Substitutions in an antibody Fv against a STAS/SEC14 domain-containing protein

The target is a STAS/SEC14 domain-containing protein from Bacteroidota, possibly a single domain of it: MFVSGLGFIMISDEKFIYVYNNDEKILYKSYFGNITIYDITSSWDIAIEQQLIPQGTIGVINNFLEARFDFNSLNDFKKIPEYYQQNLNAFSGLRFAIVTVSPKDMVVPVLVKEYDKGYESRPFSTVEAARQWILERF

The starting Fv, with heavy (H:) and light (L:) chains each numbered sequentially: VH: EVQLLESGGGLVQPGGSLRLSCAASGLTLSKSFMTWVRQAPGKGLEWVSGIQAYGGKTYYADSVKGRFTISRDNSKNTLYLQMNSLRAEDTAVYYCAKGYGNRPHISYWGQGTLVTVSS VL: DIQMTQSPSSLSASVGDRVTITCRSSQGIKYYLAWYQQKPEKAPQSLIYAIEELYSGVPSRFSGSGSGTDFTLTISNLQPEDFATYYCQQSKSYPLTFGGGTKVEIK

A model of the two together, with the target as the first chain:
Amino acid sequence: MFVSGLGFIMISDEKFIYVYNNDEKILYKSYFGNITIYDITSSWDIAIEQQLIPQGTIGVINNFLEARFDFNSLNDFKKIPEYYQQNLNAFSGLRFAIVTVSPKDMVVPVLVKEYDKGYESRPFSTVEAARQWILERF
Amino acid sequence: EVQLLESGGGLVQPGGSLRLSCAASGLTLSKSFMTWVRQAPGKGLEWVSGIQAYGGKTYYADSVKGRFTISRDNSKNTLYLQMNSLRAEDTAVYYCAKGYGNRPHISYWGQGTLVTVSS
Amino acid sequence: DIQMTQSPSSLSASVGDRVTITCRSSQGIKYYLAWYQQKPEKAPQSLIYAIEELYSGVPSRFSGSGSGTDFTLTISNLQPEDFATYYCQQSKSYPLTFGGGTKVEIK
Repeated sequence: MFVSGLGFIMISDEKFIYVYNNDEKILYKSYFGNITIYDITSSWDIAIEQQLIPQGTIGVINNFLEARFDFNSLNDFKKIPEYYQQNLNAFSGLRFAIVTVSPKDMVVPVLVKEYDKGYESRPFSTVEAARQWILERF
Repeated sequence: EVQLLESGGGLVQPGGSLRLSCAASGLTLSKSFMTWVRQAPGKGLEWVSGIQAYGGKTYYADSVKGRFTISRDNSKNTLYLQMNSLRAEDTAVYYCAKGYGNRPHISYWGQGTLVTVSS
Repeated sequence: DIQMTQSPSSLSASVGDRVTITCRSSQGIKYYLAWYQQKPEKAPQSLIYAIEELYSGVPSRFSGSGSGTDFTLTISNLQPEDFATYYCQQSKSYPLTFGGGTKVEIK
């Protein structure tokens, strides 16, 4: 678990937040604490229902620098890309950056990338590198 | 410590109006799904209305749509329910409740405030 | 609207018993199922979310299970403070809907 650039572990029921940068057209999605599959999929269900991914969005930065994954099997890891494929209307054409520095948590972005279809995903160790990658298309 | 304190209940005639307030302490309302749930005397729980943390999108049960308005004042950390055109069937204890972060399943309940609609 | 049906509507049990309460949704709700406890004359208290996850401070004798449309709340080693009414709720789609409640009474 890292706390670099984030301060401290947040309270247990605020496991993620959304910040949209309208100049960049990037959704910043930051996670905190132990993150389950339910946390990830429900956070996207909310984003879709509340239209937190405006038309014209070019990328998403999923920031796990203050978080760690709380799931233990390859079947659990597959649920993330399966969710994205079930909801391609919301994710098609986006660049998804996954920001983490924990070696064991890097398994998630590697598995997600193996299932990329209709969108593009890539791991980074910093938010700035992720931001530069998303913006290089334009 | 998390607390939700409802106020504004009371006796009102049919067709009248009331405004319920829910003062929050120990949490920031703007980061949480907030909701009102009511319970008529001797009956079960009925969801009334909710407001999302981000974007502030609001939702209503069909039974109150067009008559009730949920809102919040982030500077006062207070949730409101404006109830207009009240009917006898609106008689209930009204609970303010907090979601689990911005998710709508409830993590904390207020103590409730009684609204009685009768002639 | 997603209808939530609880059964039984009431049951009698003794301290130490294992009780099971069921909740059925009219359509699939994924893992968007929660359970609440309400004692007489009191506000509800939150027990379980996402089918089986306990809220902080909830005793481990409470457990949830199920999938799709069929869900259960189990109370093992029933205690005097567990005599209450229990409600399930779906939060997959609006309007959010509760089950009718199950009253657990002392035998």

All structures and effects on binding here are computed from a model's assessment of the interface, not measured.

Trial 1. With the starting design as the reference, what does H:R103F/L:Y32T do?

Prediction: The pair is predicted to be severely damaging. In the reference, H:R103 in CDR-H3 forms a salt bridge with target D39, hydrogen-bonds to S42 and packs against F16 and Y38. L:Y32 in CDR-L1 lies against target Y38 and S42 and hydrogen-bonds to D45. The variant cannot be placed reliably on the target. Phenylalanine lacks arginine's charge and threonine lacks tyrosine's reach, so either could be responsible.

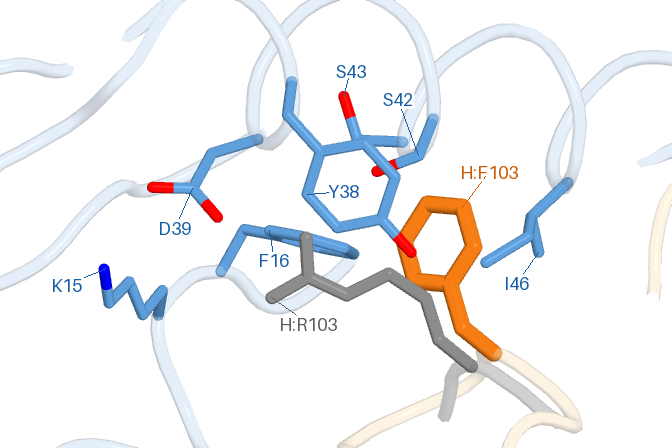
H:R103F laid onto the reference pose near target F16, Y38, D39 and S42, with the old side chain gray, the new one orange and target residues blue. Each close-up shows one of several predicted models, with close polar atoms joined by dashes; the description keeps to bonds found in a majority of the models.

Trial 2. How does L:A50V fare in CDR-L2?

Prediction: It is expected to be damaging. Alanine and valine both pack against target Y38, and the heavy chain even gains polar contacts with target E14. The contacts do not explain the decline, though a branched side chain may fit less comfortably here.

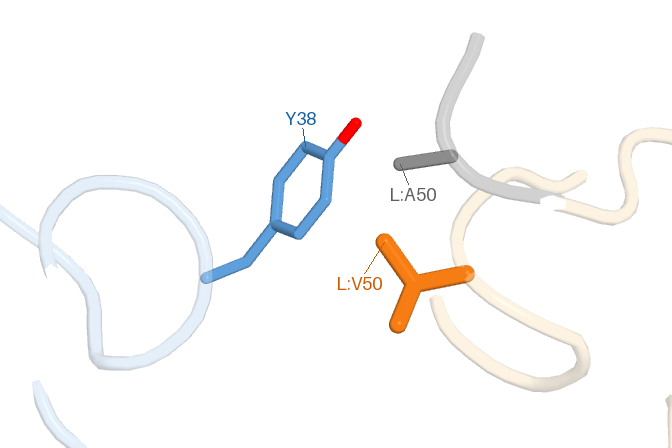
L:A50V beside target Y38.

Trial 3. What follows from the framework substitution L:Y49G?

Prediction: Heavy damage is predicted. L:Y49 rests against target Y38, and with glycine there the model finds no dependable pose. Removing the whole side chain may leave a gap and loosen the backbone leading into CDR-L2.

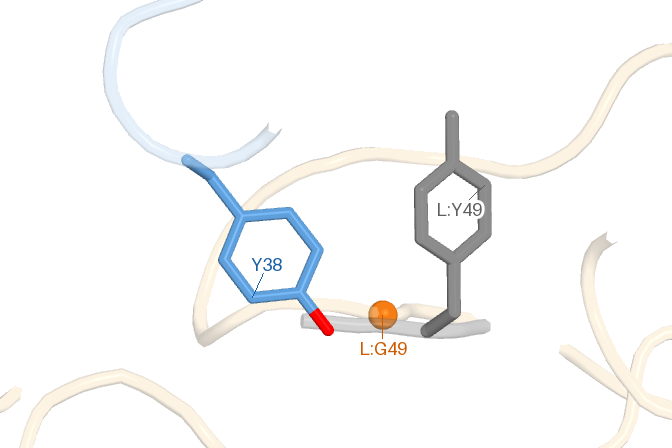
L:Y49G beside target Y38.

Trial 4. What is the effect of H:G99K/H:R103G in CDR-H3?

Prediction: This combination is predicted to be very damaging. H:G99 has no stable target contact, whereas H:R103 engages target F16, Y38, D39 and S42. The variant's position on the target is uncertain. The added lysine apparently cannot replace the arginine, although its own effect is not isolated.

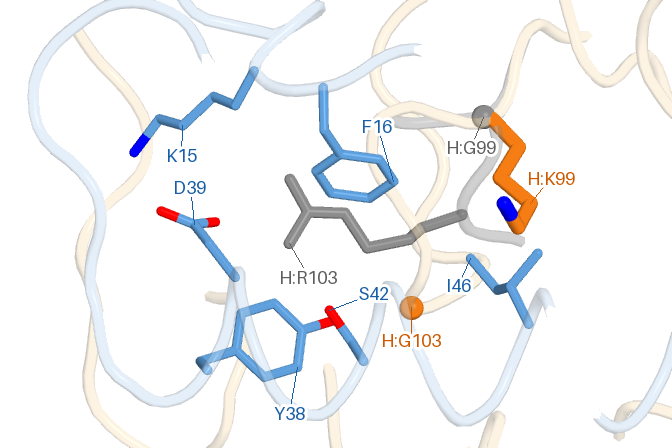
H:G99K/H:R103G laid onto the reference pose near target F16, Y38, D39 and S42.

Trial 5. How does H:Y54K/L:Y31F compare with the reference?

Prediction: The model rates it as damaging. H:Y54 in CDR-H2 has no consistent contact, and lysine only grazes target I9. In CDR-L1, phenylalanine keeps the packing of L:Y31 against target Y38 but loses both packing and a hydrogen bond with T41. Either substitution may contribute.

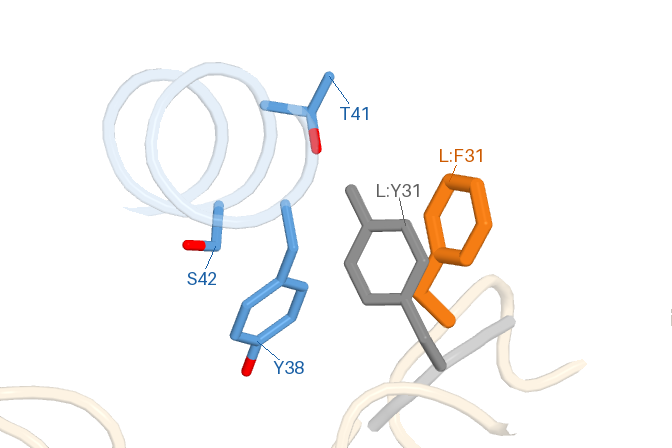
L:Y31F near target Y38, T41 and S42.

Trial 6. What happens with H:N102L in CDR-H3?

Prediction: It is predicted to be advantageous, and the variant becomes the reference. The asparagine has no lasting contact, but leucine packs against target I11, S12, D13, Y18 and I46, while its backbone hydrogen-bonds to D13. A nonpolar side chain probably suits this partly hydrophobic patch better than an amide. H:Y54 also gains hydrogen bonds to target S12, and L:Y31 bonds to K79, although L:K30 loses its salt bridge with D45.

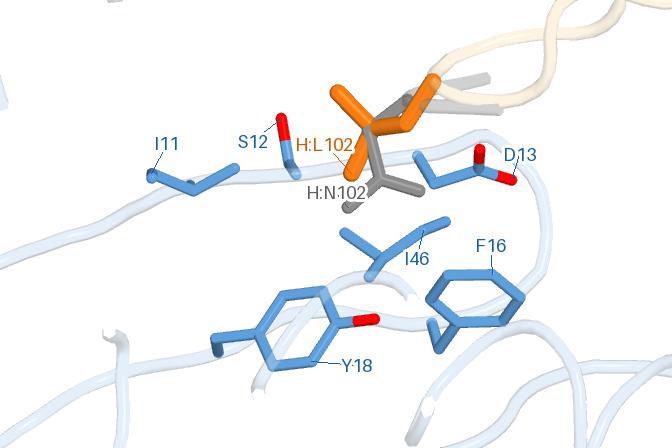
H:N102L among target I11, S12, D13, Y18 and I46.

Trial 7. On this reference, what does H:Q52Y/L:Y31F do?

Prediction: The pair is predicted to be tolerated, leaving the reference unchanged. In CDR-H2, tyrosine keeps the contact of H:Q52 with target Q50 and also reaches I11. L:F31 still packs against target I37 and Y38 but cannot hydrogen-bond to K79. The hydroxyl may be dispensable here, or gains such as the restored salt bridge between L:K30 and target D45 may offset its loss.

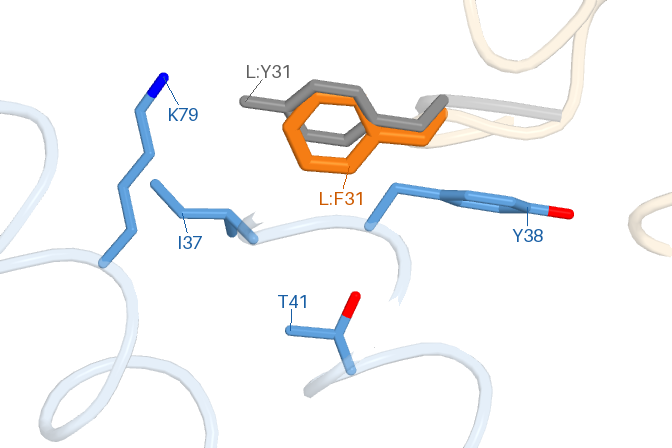
L:Y31F near target I37, Y38 and K79.

Trial 8. What comes of H:Y59S in CDR-H2?

Prediction: Little change is expected, so it is tolerated but not kept. H:Y59 hydrogen-bonds to target E49, while the shorter serine makes no regular contact. The bond between L:Y31 and target K79 also disappears, suggesting that neither bond contributes much.

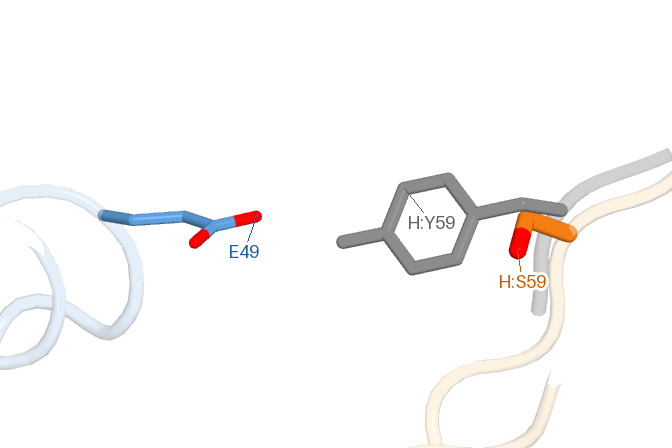
H:Y59S near target E49.

Trial 9. How does H:S32K in CDR-H1 affect the design?

Prediction: A damaging effect is predicted. Serine has no persistent contact, and lysine forms a salt bridge with target E14. However, the pose shifts. H:Y100 gains contacts with target K15 and Y38, while H:Y54 loses its hydrogen bonds to S12 and H:Y59 its bond to E49. The new charge pair seems not to compensate for displacing CDR-H2.

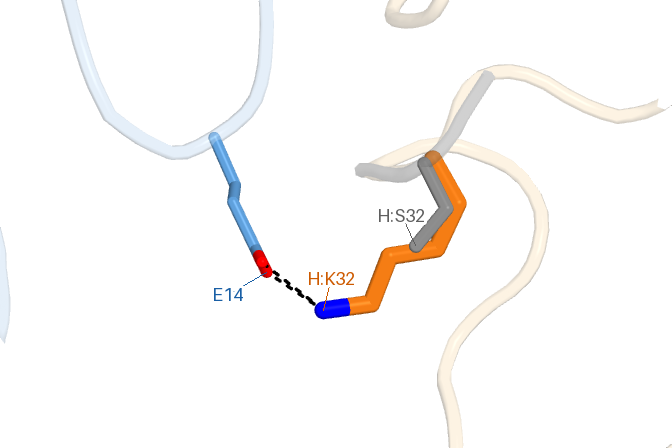
H:S32K near target E14, with the old binder laid onto the new pose.

Trial 10. What about H:A53I in CDR-H2?

Prediction: It is expected to be strongly damaging. Alanine just brushes target Q50, whereas isoleucine packs against S12 in a shifted pose. Contacts with target E14 and K15 appear, but H:Y54 and H:Y59 again lose their hydrogen bonds. The original arrangement probably has too little room for the bulkier side chain.

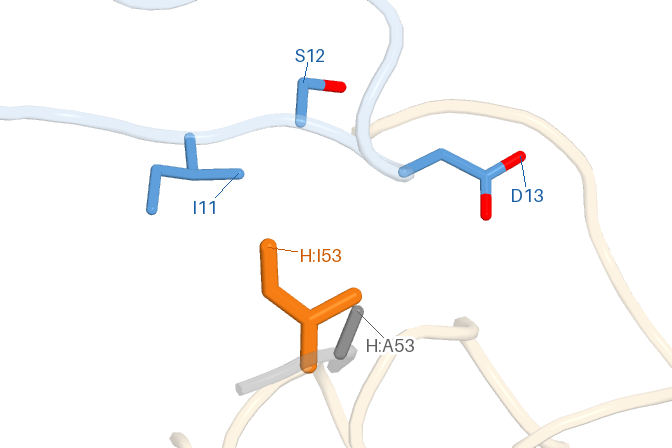
H:A53I near target I11, S12 and D13, with the old binder laid onto the new pose.

Trial 11. What results from H:G101K/L:Y94W?

Prediction: These are predicted to be tolerated, and the reference stands. H:G101 in CDR-H3 hardly meets target D13, while lysine lies along S12, D13 and E14, with a backbone hydrogen bond to E14. In CDR-L3, tryptophan loses the marginal contact of L:Y94 with target E49, and H:Y59 loses its bond to that residue too. The added contacts bring no net benefit.

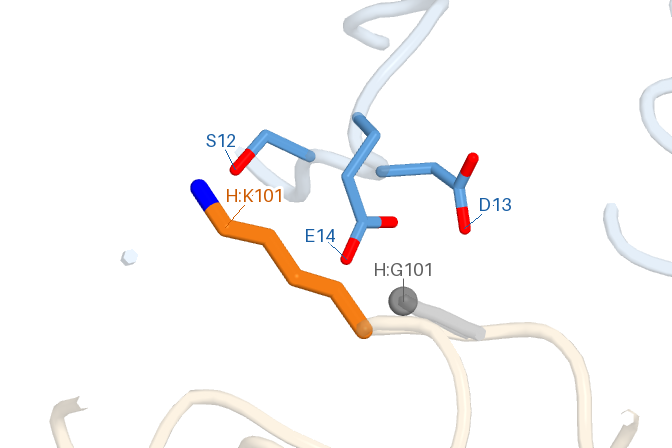
H:G101K beside target S12, D13 and E14.

Trial 12. What does H:R103G do alone?

Prediction: Severe damage is the computed outcome. Here the arginine forms salt bridges with target D13 and D39, hydrogen-bonds to S42 and packs against F16, Y38 and I46. Glycine offers none of this, and no credible pose emerges. This isolates H:R103 as a likely anchor.

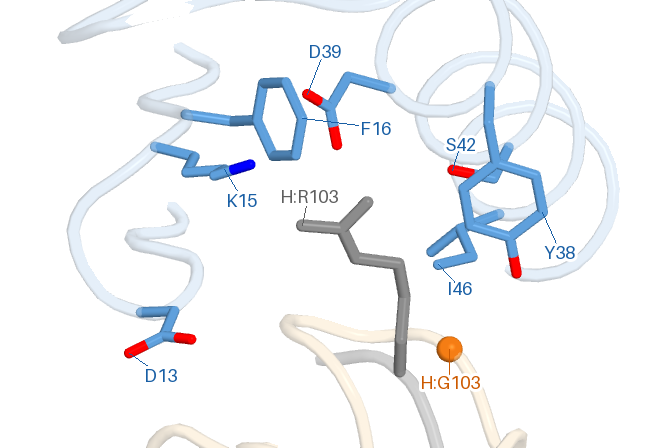
H:R103G near target D13, F16, Y38, D39, S42 and I46.

Trial 13. How does L:K30N/L:I51V perform?

Prediction: The pair is predicted to be advantageous and joins H:N102L in the reference. Neither position, in CDR-L1 and CDR-L2 respectively, holds a target contact before or after. Elsewhere, L:Y31 gains a hydrogen bond to target D76, L:Y32 bonds to T41 and H:Q52 packs against E49, while L:Y49 largely leaves Y38. The benefit may come indirectly from how the loops sit, and neither substitution can be credited alone.

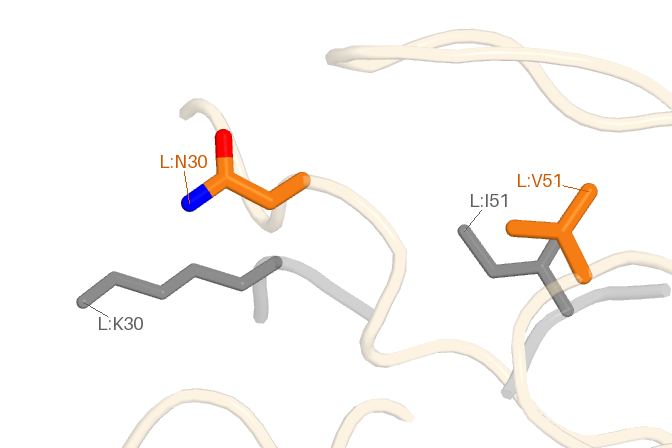
L:K30N/L:I51V, with no target residue near enough to be drawn.

Trial 14. Against this reference, what does H:Y100V/L:Y49R do?

Prediction: The model finds it tolerated, and it is not carried forward. H:Y100 in CDR-H3 only skims target D13 and E14, while valine packs against E14. Arginine trades the now faint contact of L:Y49 with target Y38 for a salt bridge with E14, but sits near the positive K15. Attraction and repulsion may cancel. In this setting, L:49 evidently need not be aromatic.

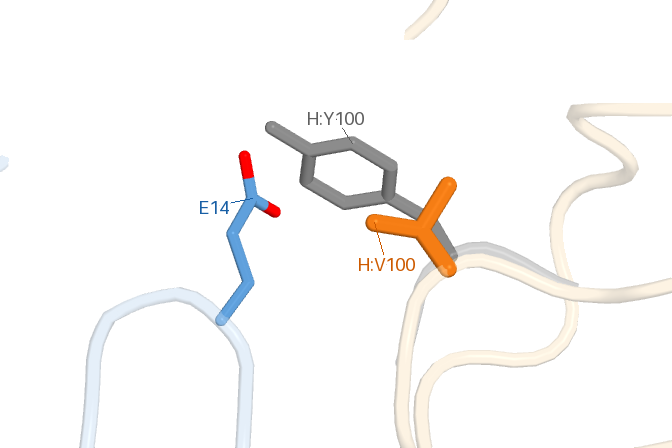
H:Y100V beside target E14.

Trial 15. What is the outcome of H:R103I?

Prediction: It is predicted to be highly damaging. Isoleucine is nonpolar and shorter than arginine, and cannot reproduce the salt bridge with target D39 or the hydrogen bond to S42. The model no longer settles on a trustworthy pose. Hydrophobic bulk alone seems insufficient, despite the nearby target F16, Y38 and I46.

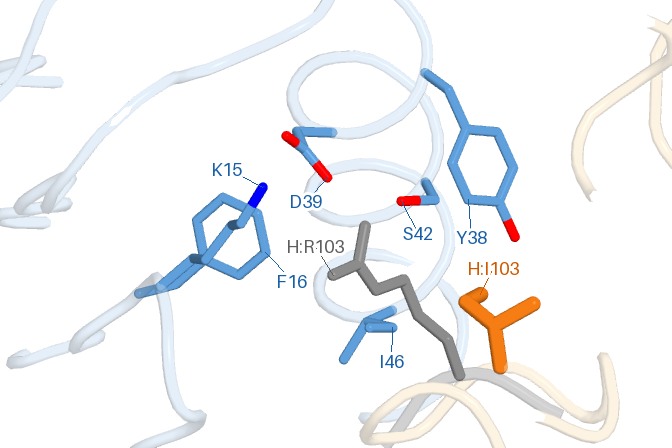
H:R103I near target F16, Y38, D39, S42 and I46.

Trial 16. What follows from H:Y54G/L:Y32M?

Prediction: Together they are expected to be very damaging. Glycine loses the packing of H:Y54 against target I11 and its hydrogen bond to the S12 backbone. Methionine still touches target D45 but gives up the packing of L:Y32 against Y38 and S42 and its hydrogen bonds to T41, S42 and D45. Both tyrosines combine a ring with a bonding hydroxyl, and their shares of the loss cannot be separated.

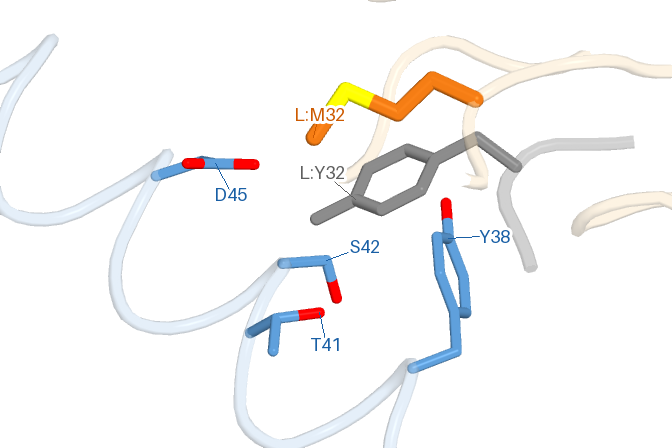
L:Y32M near target Y38, T41, S42 and D45.

Trial 17. How does H:Y54R fare?

Prediction: The substitution is predicted to be damaging, so the reference remains. Arginine packs against target I9 and I11 but loses the hydrogen bond to the S12 backbone, and H:Q52 stops packing against E49. Tyrosine probably suits this strand better than a flexible, charged side chain.

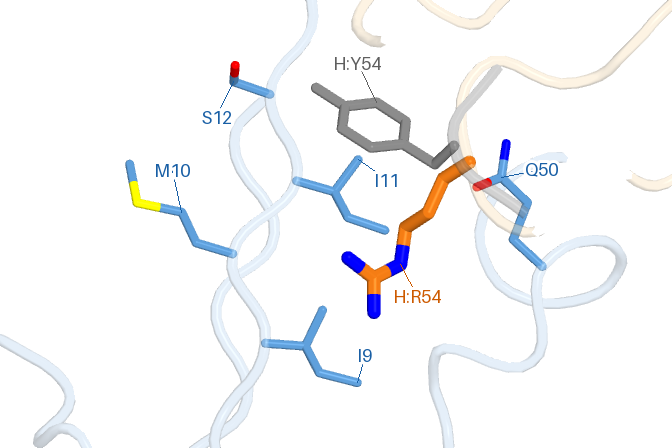
H:Y54R near target I9, I11 and S12.

The best design carries H:N102L/L:K30N/L:I51V and is predicted to bind far better than the start, with a confidently modelled interface: VH: EVQLLESGGGLVQPGGSLRLSCAASGLTLSKSFMTWVRQAPGKGLEWVSGIQAYGGKTYYADSVKGRFTISRDNSKNTLYLQMNSLRAEDTAVYYCAKGYGLRPHISYWGQGTLVTVSS VL: DIQMTQSPSSLSASVGDRVTITCRSSQGINYYLAWYQQKPEKAPQSLIYAVEELYSGVPSRFSGSGSGTDFTLTISNLQPEDFATYYCQQSKSYPLTFGGGTKVEIK

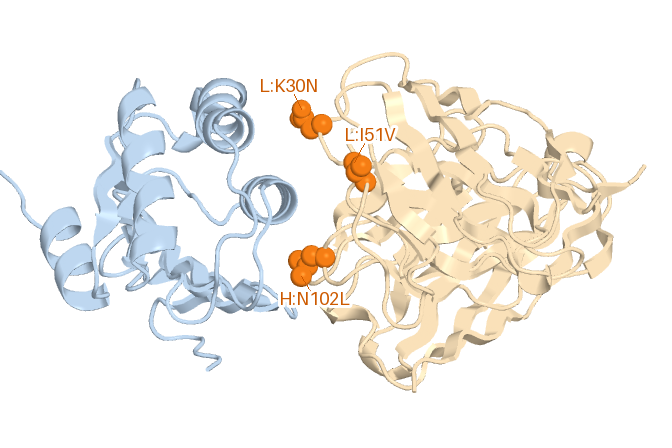
The final complex, with the target pale blue, the binder pale orange and side chains that differ from the start as orange spheres.

For this target, the predictions favor a CDR-H3 that pairs a nonpolar leucine at H:102, against target I11 and I46, with an arginine at H:103 that reaches D39 and S42 while lying across F16 and Y38. Target Y38 is further surrounded by H:H105, an aromatic ring at L:31, a small alanine at L:50 and tyrosine at L:32. That tyrosine also bonds to the target helix at T41, S42 and D45, though it is never replaced alone. In CDR-H2, the predictions favor a small residue at H:53 and tyrosine at H:54, against target I11 and S12. L:N30 and L:V51 are favored as a pair, and H:59 appears more permissive.

The predictions argue against replacing H:R103, adding bulk at H:53 or L:50, and stripping L:49 down to glycine. They also give no reason to pursue target E14, since every variant that gains contacts there is either unchanged or worse.